The starting design is a nanobody that lies across the strands of its target, an HPF/RaiA family ribosome-associated protein from Actinomycetes, and reaches a neighbouring helix and loop. All structures and binding effects described here are computed, not measured.

Target: MHETHRDWSEPAFLTSGPVTEDERAAAREAVRAALEGTRETVRSVRVTLSVIDDPSLPRPALAQAVVEVGGGRLRAQAAARDLTEAIDLLRRRLSVRTACLRAG

Starting design: DVQLVESGGGLVQAGGSLRLSCAASGFTISAFYMYWGRQAPGKGREWVSGIASSGDWIWYAKSVKGRFTISRDNAKNTLYLQMNNLKPEDTALYYCARFVIDYGLHIYWGQGTQVTVSS

Predicted structure:
């Protein structure tokens, strides 16, 4: 049995600003967890982690996932005070969007 | 392609109210955090308010908290800013913005709508 479709635990990463390996690993796990229940074939996952250098913003840490799944594309974006929070919020938002695919 | 078009600005007396709209086209706002910013003459841009994609997080700059209300209507692809009890220091070009981080950070701004508050 081939599992290449479900080996999306290795997303393509783009990072901007100070992003640690622990944070990249946490984002990888967050996306894996959020996509675990989808019935659709996941073709690719791109994760972007960014920390904005603007002290006037209340939520300068951004996390985003763009997922090519089935015949379409999902996007979830999260912002928080730090990347740890943003990654957890991304997991939750992505879970909601994958649940919408099942509802349809 | 991607556009943000603000409207609803104008001249208003201090203590008055205005409602700004930001109509988005070329993308759906439902996936994005959306912000309002403003720029007064001779000053830098400042962030005024922000709202999460689902509306479950809302933020206001201290100078406007209690007077301004941000909202979004994802079905109409539109962001709003209700401004009450306006003051002369609120005079500025108001613009909406979204953050795109697909290939590094990009902030997409609208053209802006002018708000002028006379004493």
């Amino acid at each position: 049995m081939h599992e290449t479709h479900r080996d999306w635990s290795e997303p393509a990463f783009l990072t901007s600003g100070p992003v640690t390996e622990d944070e990249r690993a946490a984002a990888r796990e967050a996306v894996r967890a959020a996509l675990e229940g989808t019935r659709e074939t996941v073709r690719s996952v791109r994760v972007t982690l960014s920390v904005i250098d603007d002290p006037s913003l209340p939520r300068p840490a951004l996390a985003q996932a763009v997922v090519e799944v089935g015949g379409g594309r999902l996007r979830a974006q999260a912002a928080a005070r730090d990347l740890t929070e943003a990654i957890d919020l991304l997991r939750r938002r992505l879970s909601v969007r994958t649940a919408c695919l099942r509802a349809g | 392609d991607v556009q943000l078009v603000e409207s609803g600005g104008g001249l208003v007396q201090a203590g008055g109210s205005l409602r700004l709209s930001c109509a988005a086209s070329g993308f759906t706002i439902s996936a994005f955090y959306m912000y309002w910013g403003r720029q007064a003459p001779g000053k830098g841009r400042e962030w005024v308010s922000g709202i999460a994609s689902s509306g479950d997080w809302i933020w206001y700059a201290k100078s406007v908290k209690g007077r301004f209300t941000i909202s979004r209507d994802n079905a109409k692809n539109t962001l709003y800013l209700q401004m009450n009890n306006l003051k002369p220091e609120d005079t500025a070009l108001y613009y909406c913005a979204r953050f795109v981080i697909d290939y590094g950070l990009h902030i997409y701004w609208g053209q802006g709508t002018q708000v002028t508050v006379s004493s």

Numbering is sequential along each chain, not by an antibody scheme. The binder's CDR1 meets target residues Arg75, Gln77 to Ala79, and Arg93. CDR2 touches Arg93, Pro58 and Arg59, while CDR3 covers a patch around Ile52, Leu62 and Gln64. Each candidate is made from, and compared with, the best design so far, called the template. Mutations always refer to the binder.

## Candidate 1

Problem: Trp57 in CDR2 rests against the target's loop residues Pro58 and Arg59. What does W57Y do?

Solution: It ranks far worse and yields no reliable pose. The smaller ring probably cannot cover this loop as tryptophan does.

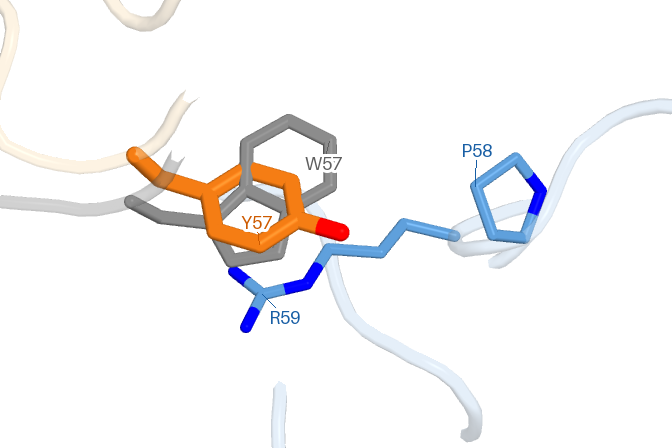
W57Y is shown beside Pro58 and Arg59, with the old side chain gray, the new one orange and target residues blue. In every panel, a dashed line is a polar contact in that particular model; some don't hold up in repeat predictions, and the text doesn't count them.

## Candidate 2

Problem: Ser53 in CDR2 hydrogen-bonds to Arg93 on the target's helix. How does S53P fare?

Solution: Predicted affinity is higher, and S53P enters the template. Proline trades the hydrogen bond for packing against Arg93, and its ring may steady CDR2 in a suitable shape.

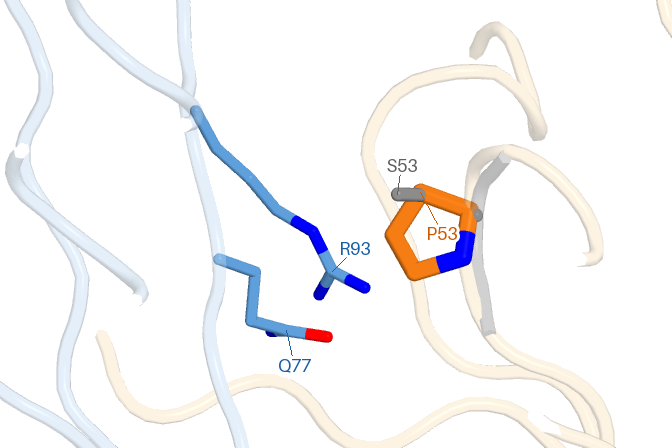
S53P appears with target Gln77 and Arg93.

## Candidate 3

Problem: Tyr33 in CDR1 lies against target Gln77, Ala78, Ala79 and Arg93. It hydrogen-bonds to Arg93, to the Ala79 backbone and, through its own backbone, to Gln77. What follows from Y33F?

Solution: The candidate is predicted to bind far worse. The ring stays on the strand but loses Arg93 and the hydrogen bonds, and binder Phe99 lets go of target Leu62 and Gln77. The hydroxyl, which phenylalanine lacks, probably anchors this region.

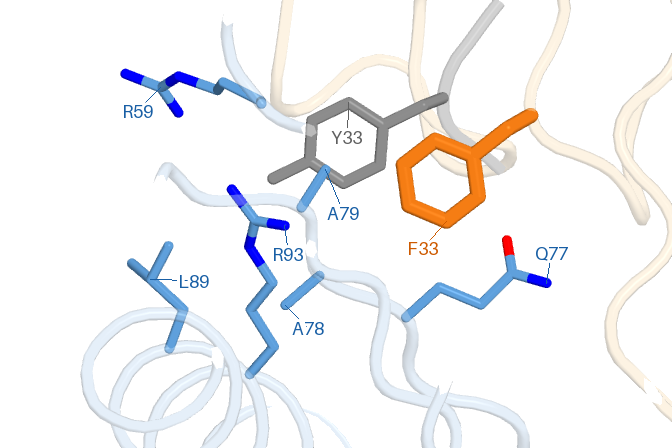
Y33F is drawn with target Gln77, Ala78, Ala79 and Arg93.

## Candidate 4

Problem: Ala31 and Phe32 in CDR1 touch target Arg75, and Leu105 in CDR3 touches target Ile52. What do A31S, F32M and L105I do together?

Solution: The predicted effect is strongly negative. The binder cannot be placed with confidence, and no single mutation can be blamed.

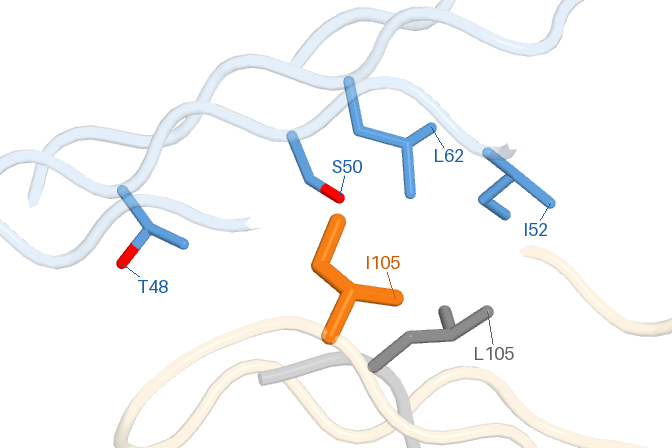
L105I is shown among target Thr48, Ser50, Ile52 and Leu62.

## Candidate 5

Problem: Ala31 sets its small side chain against target Arg75. How does A31I compare?

Solution: It ranks worse. Isoleucine touches target Arg75 and Arg97, and binder Ile101 gains target Ala63, but binder Tyr33 stops packing against Gln77. A branched hydrophobic group may suit these arginines poorly and nudge CDR1 aside.

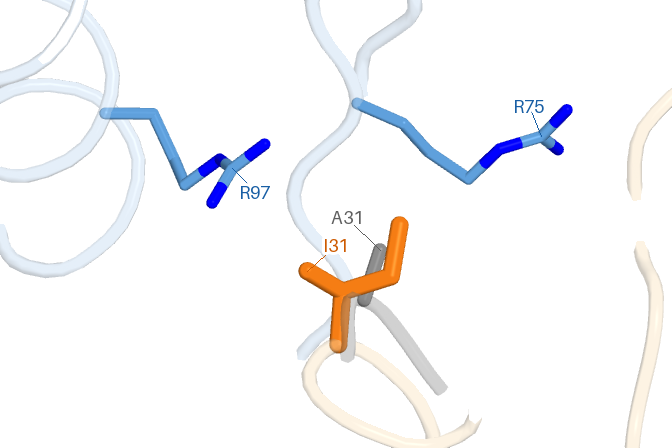
A31I appears beside target Arg75 and Arg97.

## Candidate 6

Problem: Ser30 in CDR1 grazes target Arg97, and Phe32 leans on target Arg75. Asp102 in CDR3 forms a salt bridge with that same Arg75 and a hydrogen bond with target Gln64. What happens with S30P, F32Y and D102N?

Solution: Predicted affinity is much lower, and no dependable pose emerges. Losing the charge is a plausible cause, but this candidate cannot separate the mutations.

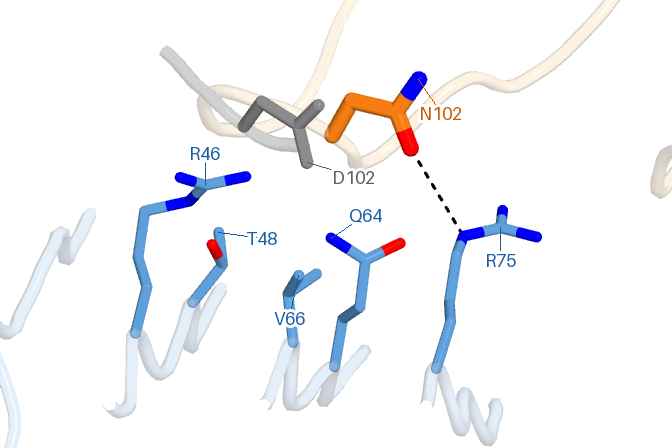
D102N is shown with target Gln64, Val66 and Arg75.

## Candidate 7

Problem: Asp102 pairs with target Arg75 and Gln64. What does D102N do alone?

Solution: It is expected to hurt greatly, again leaving the pose unresolved. Asparagine is similar in size but neutral, which suggests that the salt bridge is crucial. This mutation could account for the previous result.

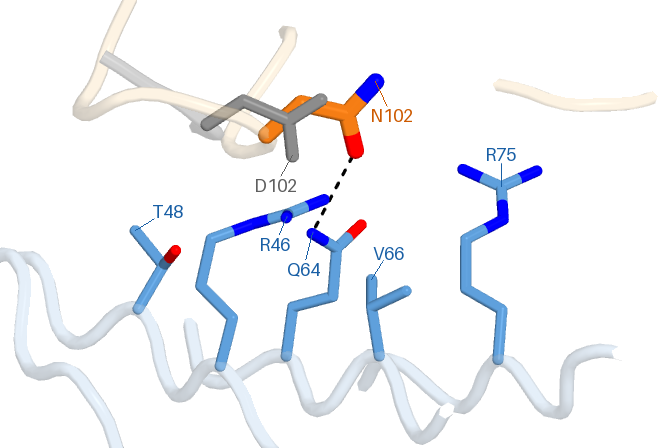
D102N appears among target Arg46, Thr48, Gln64 and Arg75.

## Candidate 8

Problem: Tyr33 bonds to target Gln77, Ala79 and Arg93, and Ser54 in CDR2 just reaches that arginine. Phe99 in CDR3 covers target Ile52, Leu57 and Leu62, with a backbone bond to Gln77. How do Y33F, S54E and F99I fare?

Solution: Together they rank worse. Glu54 forms salt bridges with target Arg93 and Arg97, but the hydroxyl's bonds vanish, Ile99 keeps only Ile52, and binder Ala31 leaves target Arg75. The new charge may partly offset those losses.

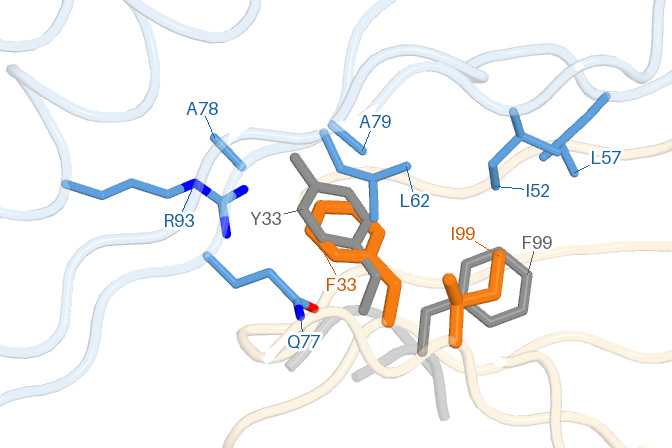
Y33F and F99I are drawn with target Ile52, Leu57, Leu62, Gln77 and Arg93.

## Candidate 9

Problem: Tyr33 links the target's strand at Ala79 to its helix at Arg93. What is the effect of Y33W?

Solution: This candidate is predicted to bind far worse and has no trustworthy placement. Tryptophan lacks the hydroxyl and may also be too bulky here.

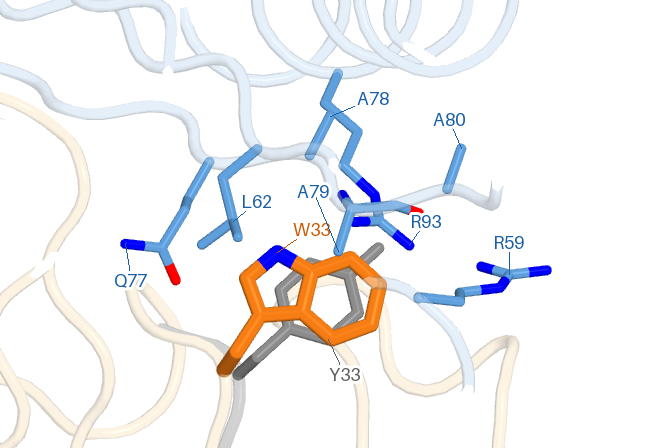
Y33W is laid onto the template's pose beside target Gln77, Ala79 and Arg93.

## Candidate 10

Problem: Phe32 touches target Arg75, Tyr33 holds target Gln77 to Ala79 and Arg93, and Ile101 in CDR3 contacts target Thr48, Leu62 and Gln64. What do F32Y, Y33F and I101L do?

Solution: The combination ranks far worse. Leu101 keeps the packing and makes a backbone bond to Thr48, but Tyr32 has no stable partner and Phe33 touches only Gln77. Binder Ala31, Trp57 and Phe99 also lose contacts. Given its result alone, Y33F probably contributes.

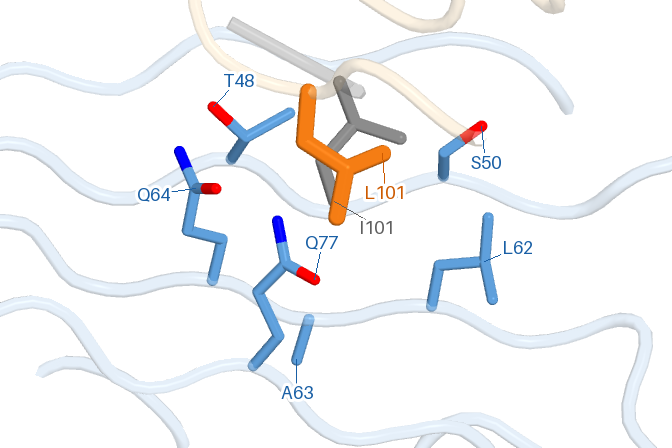
I101L is shown with target Thr48, Leu62 and Gln64.

## Candidate 11

Problem: Ala31 sits against target Arg75. What does A31D change?

Solution: The mutation is expected to help and joins S53P in the template. Aspartate keeps the Arg75 contact and adds a salt bridge to target Arg97. Isoleucine also reaches Arg97 yet ranks worse, so charge is the likely advantage.

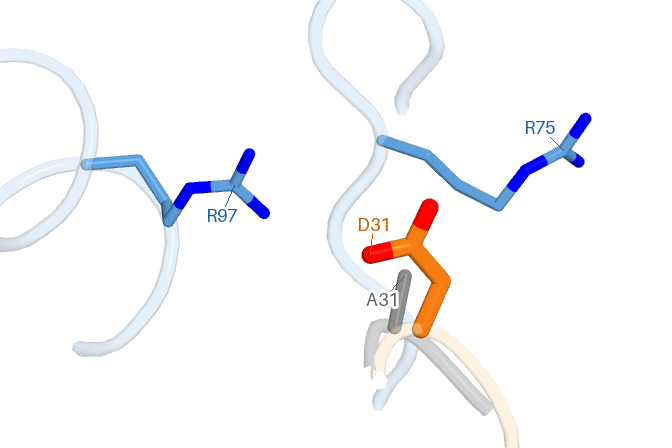
A31D appears with target Arg75 and Arg97.

## Candidate 12

Problem: Phe99 covers target Ile52, Leu57 and Leu62, and its backbone bonds to Gln77. How does F99I fare alone?

Solution: Predicted affinity is about the same, so the template stands. Ile99 retains Ile52 and the backbone bond while losing the leucines, and binder Ile101 picks up target Ser50. An aromatic ring seems dispensable here.

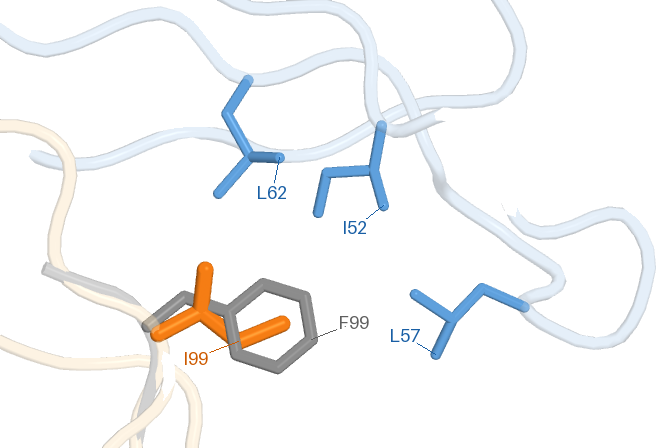
F99I is drawn beside target Ile52, Leu57 and Leu62.

## Candidate 13

Problem: Gly104 in CDR3 only brushes target Leu14. What follows from G104E?

Solution: The predicted effect is negative. Glutamate finds no lasting partner, binder Asp102 loses its bond to target Gln64, and binder Tyr33 stops packing against target Arg93. The loop may need glycine's small size or flexibility.

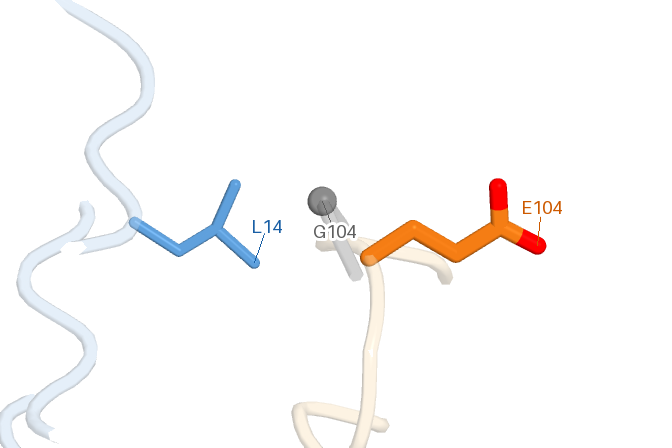
G104E is shown near target Leu14.

## Candidate 14

Problem: With Asp31 in the template, Tyr33 still bonds to target Gln77, Ala79 and Arg93. What does Y33F do in this setting?

Solution: It ranks far worse. Strand packing and the Gln77 bond survive, but the Ala79 bond and all contact with Arg93 go, and binder Phe99 leaves target Leu62. This again points to the hydroxyl.

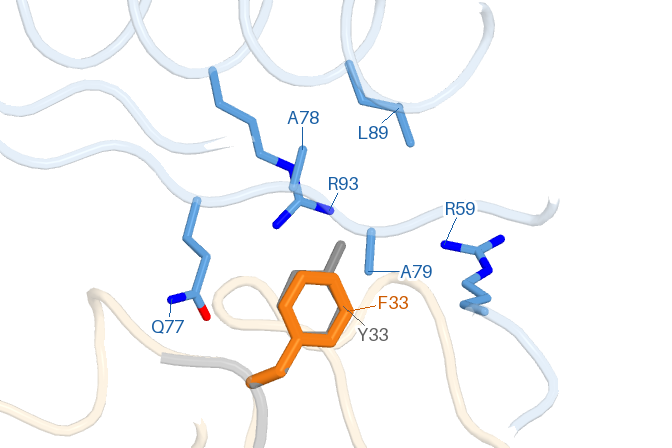
Y33F appears beside target Gln77, Ala79, Leu89 and Arg93.

## Candidate 15

Problem: Pro53 now makes only glancing contact with target Gln77 and Arg93. How does P53K compare?

Solution: Predicted affinity is far lower, with no convincing pose. Lysine probably brings an unfavourable positive charge near Arg93 while removing proline's restraint on the loop.

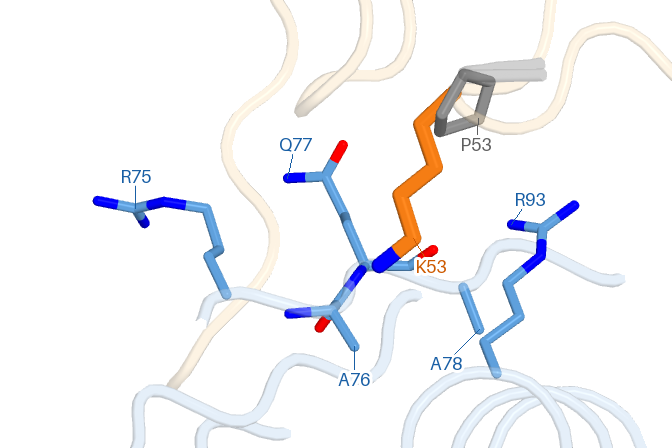
P53K is laid onto the template's pose near target Arg75, Gln77 and Arg93.

## Candidate 16

Problem: In CDR3, Phe99 covers target Ile52, Leu57 and Leu62, Ile101 meets target Thr48, Leu62 and Gln64, and Leu105 touches target Ile52. What do F99I, I101L and L105P do together?

Solution: The candidate is predicted to bind better, and all three enter the template. Pro105 spans target Ser16, Ser50 and Ile52, Leu101 preserves the old contacts, and Ile99 gives up only Leu62. Binder framework residue Trp47 also gains target Ser56. Proline's wider contact and rigidity may contribute, but its effect is not isolated.

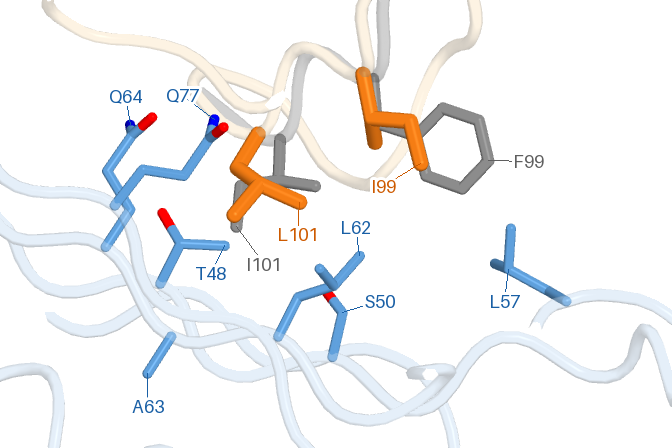
I101L and F99I are shown with target Thr48, Leu57, Leu62 and Gln64.

## Candidate 17

Problem: The binder's Ser54 scarcely reaches target Arg93. What is the effect of S54D?

Solution: The predicted effect is positive, and the template takes S54D. Aspartate forms salt bridges with target Arg93 and Arg97. Binder Ser30 gains a backbone bond to Arg97, binder Leu101 reaches target Gln77, and Arg93 packs against binder Pro53 instead of Tyr33. Matching the helix's positive charge is the likely benefit.

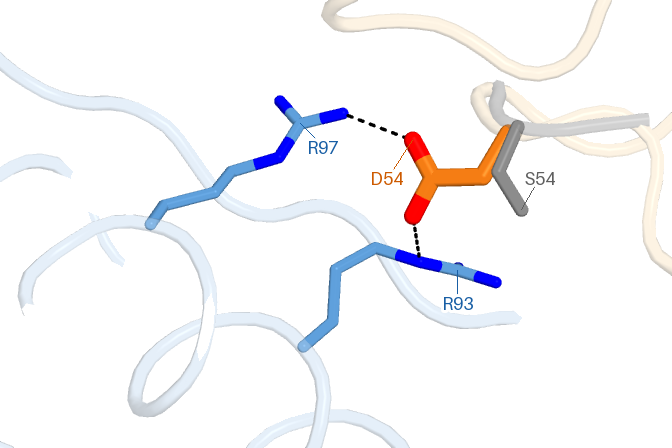
S54D appears beside target Arg93 and Arg97.

## Candidate 18

Problem: Tyr33 no longer packs against target Arg93 but still hydrogen-bonds to it, as well as to Gln77 and Ala79. How does Y33F fare now?

Solution: It ranks worse. Phenylalanine keeps the strand packing and the Gln77 bond but loses the other bonds. The penalty is milder than for earlier lone Y33F mutations, perhaps because binder Asp54 also holds Arg93.

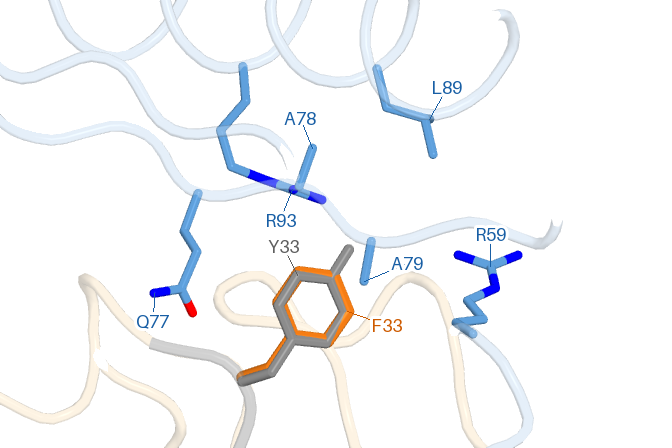
Y33F is shown among target Gln77, Ala78, Ala79 and Arg93.

## Candidate 19

Problem: Phe32 rests on target Arg75, Tyr33 bonds to target Gln77, Ala79 and Arg93, and Pro105 covers target Ser16, Ser50 and Ile52. What happens with F32Y, Y33F and P105L?

Solution: Predicted affinity is much lower. Tyr32 adds a hydrogen bond to Arg75 and touches Gln77, but Phe33 loses the Ala79 and Arg93 bonds, and Leu105 retains only Ile52. Binder Pro53, Ile99 and Leu101 also lose packing. A looser CDR3 may compound the missing hydroxyl, though each mutation's share is unknown.

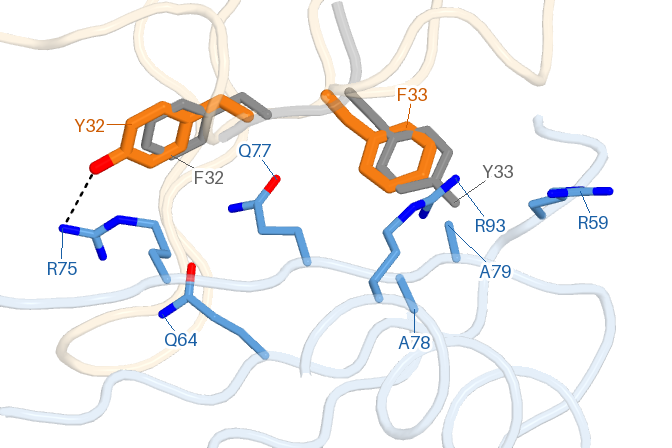
Y33F and F32Y are drawn with target Arg75, Gln77, Ala79 and Arg93.

## What this target wants

The best design is candidate 17, which carries A31D, S53P, S54D, F99I, I101L and L105P. It ranks far better than the start, and its interface is predicted with confidence.

Final design: DVQLVESGGGLVQAGGSLRLSCAASGFTISDFYMYWGRQAPGKGREWVSGIAPDGDWIWYAKSVKGRFTISRDNAKNTLYLQMNNLKPEDTALYYCARIVLDYGPHIYWGQGTQVTVSS

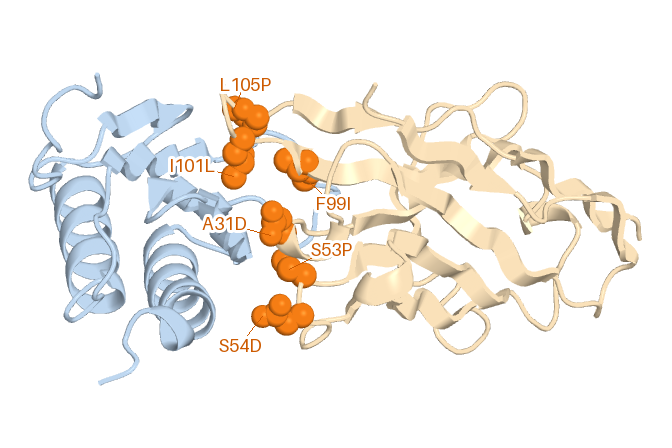
The final complex shows the target in pale blue, the binder in pale orange and the side chains that differ from the start as orange spheres.

The predictions favor acidic side chains facing the target's arginines: binder Asp31 and Asp102 at Arg75, Asp54 and Asp56 at Arg93, and Asp31 and Asp54 at Arg97. They also favor tyrosine at binder position 33, bonding to both strand and helix, proline at 53, and tryptophan at 57 against target Pro58 and Arg59. Over the strands, they favor a hydrophobic CDR3, with Ile99, Leu101 and Pro105 supported as a set, although phenylalanine and isoleucine at 99 rank alike when compared directly.

They argue against removing the binder's Tyr33 hydroxyl or Asp102 charge, shrinking Trp57 to tyrosine, and placing isoleucine at 31, tryptophan at 33, lysine at 53 or glutamate at 104. Added negative charge is expected to help where a target arginine is within reach to pair with it.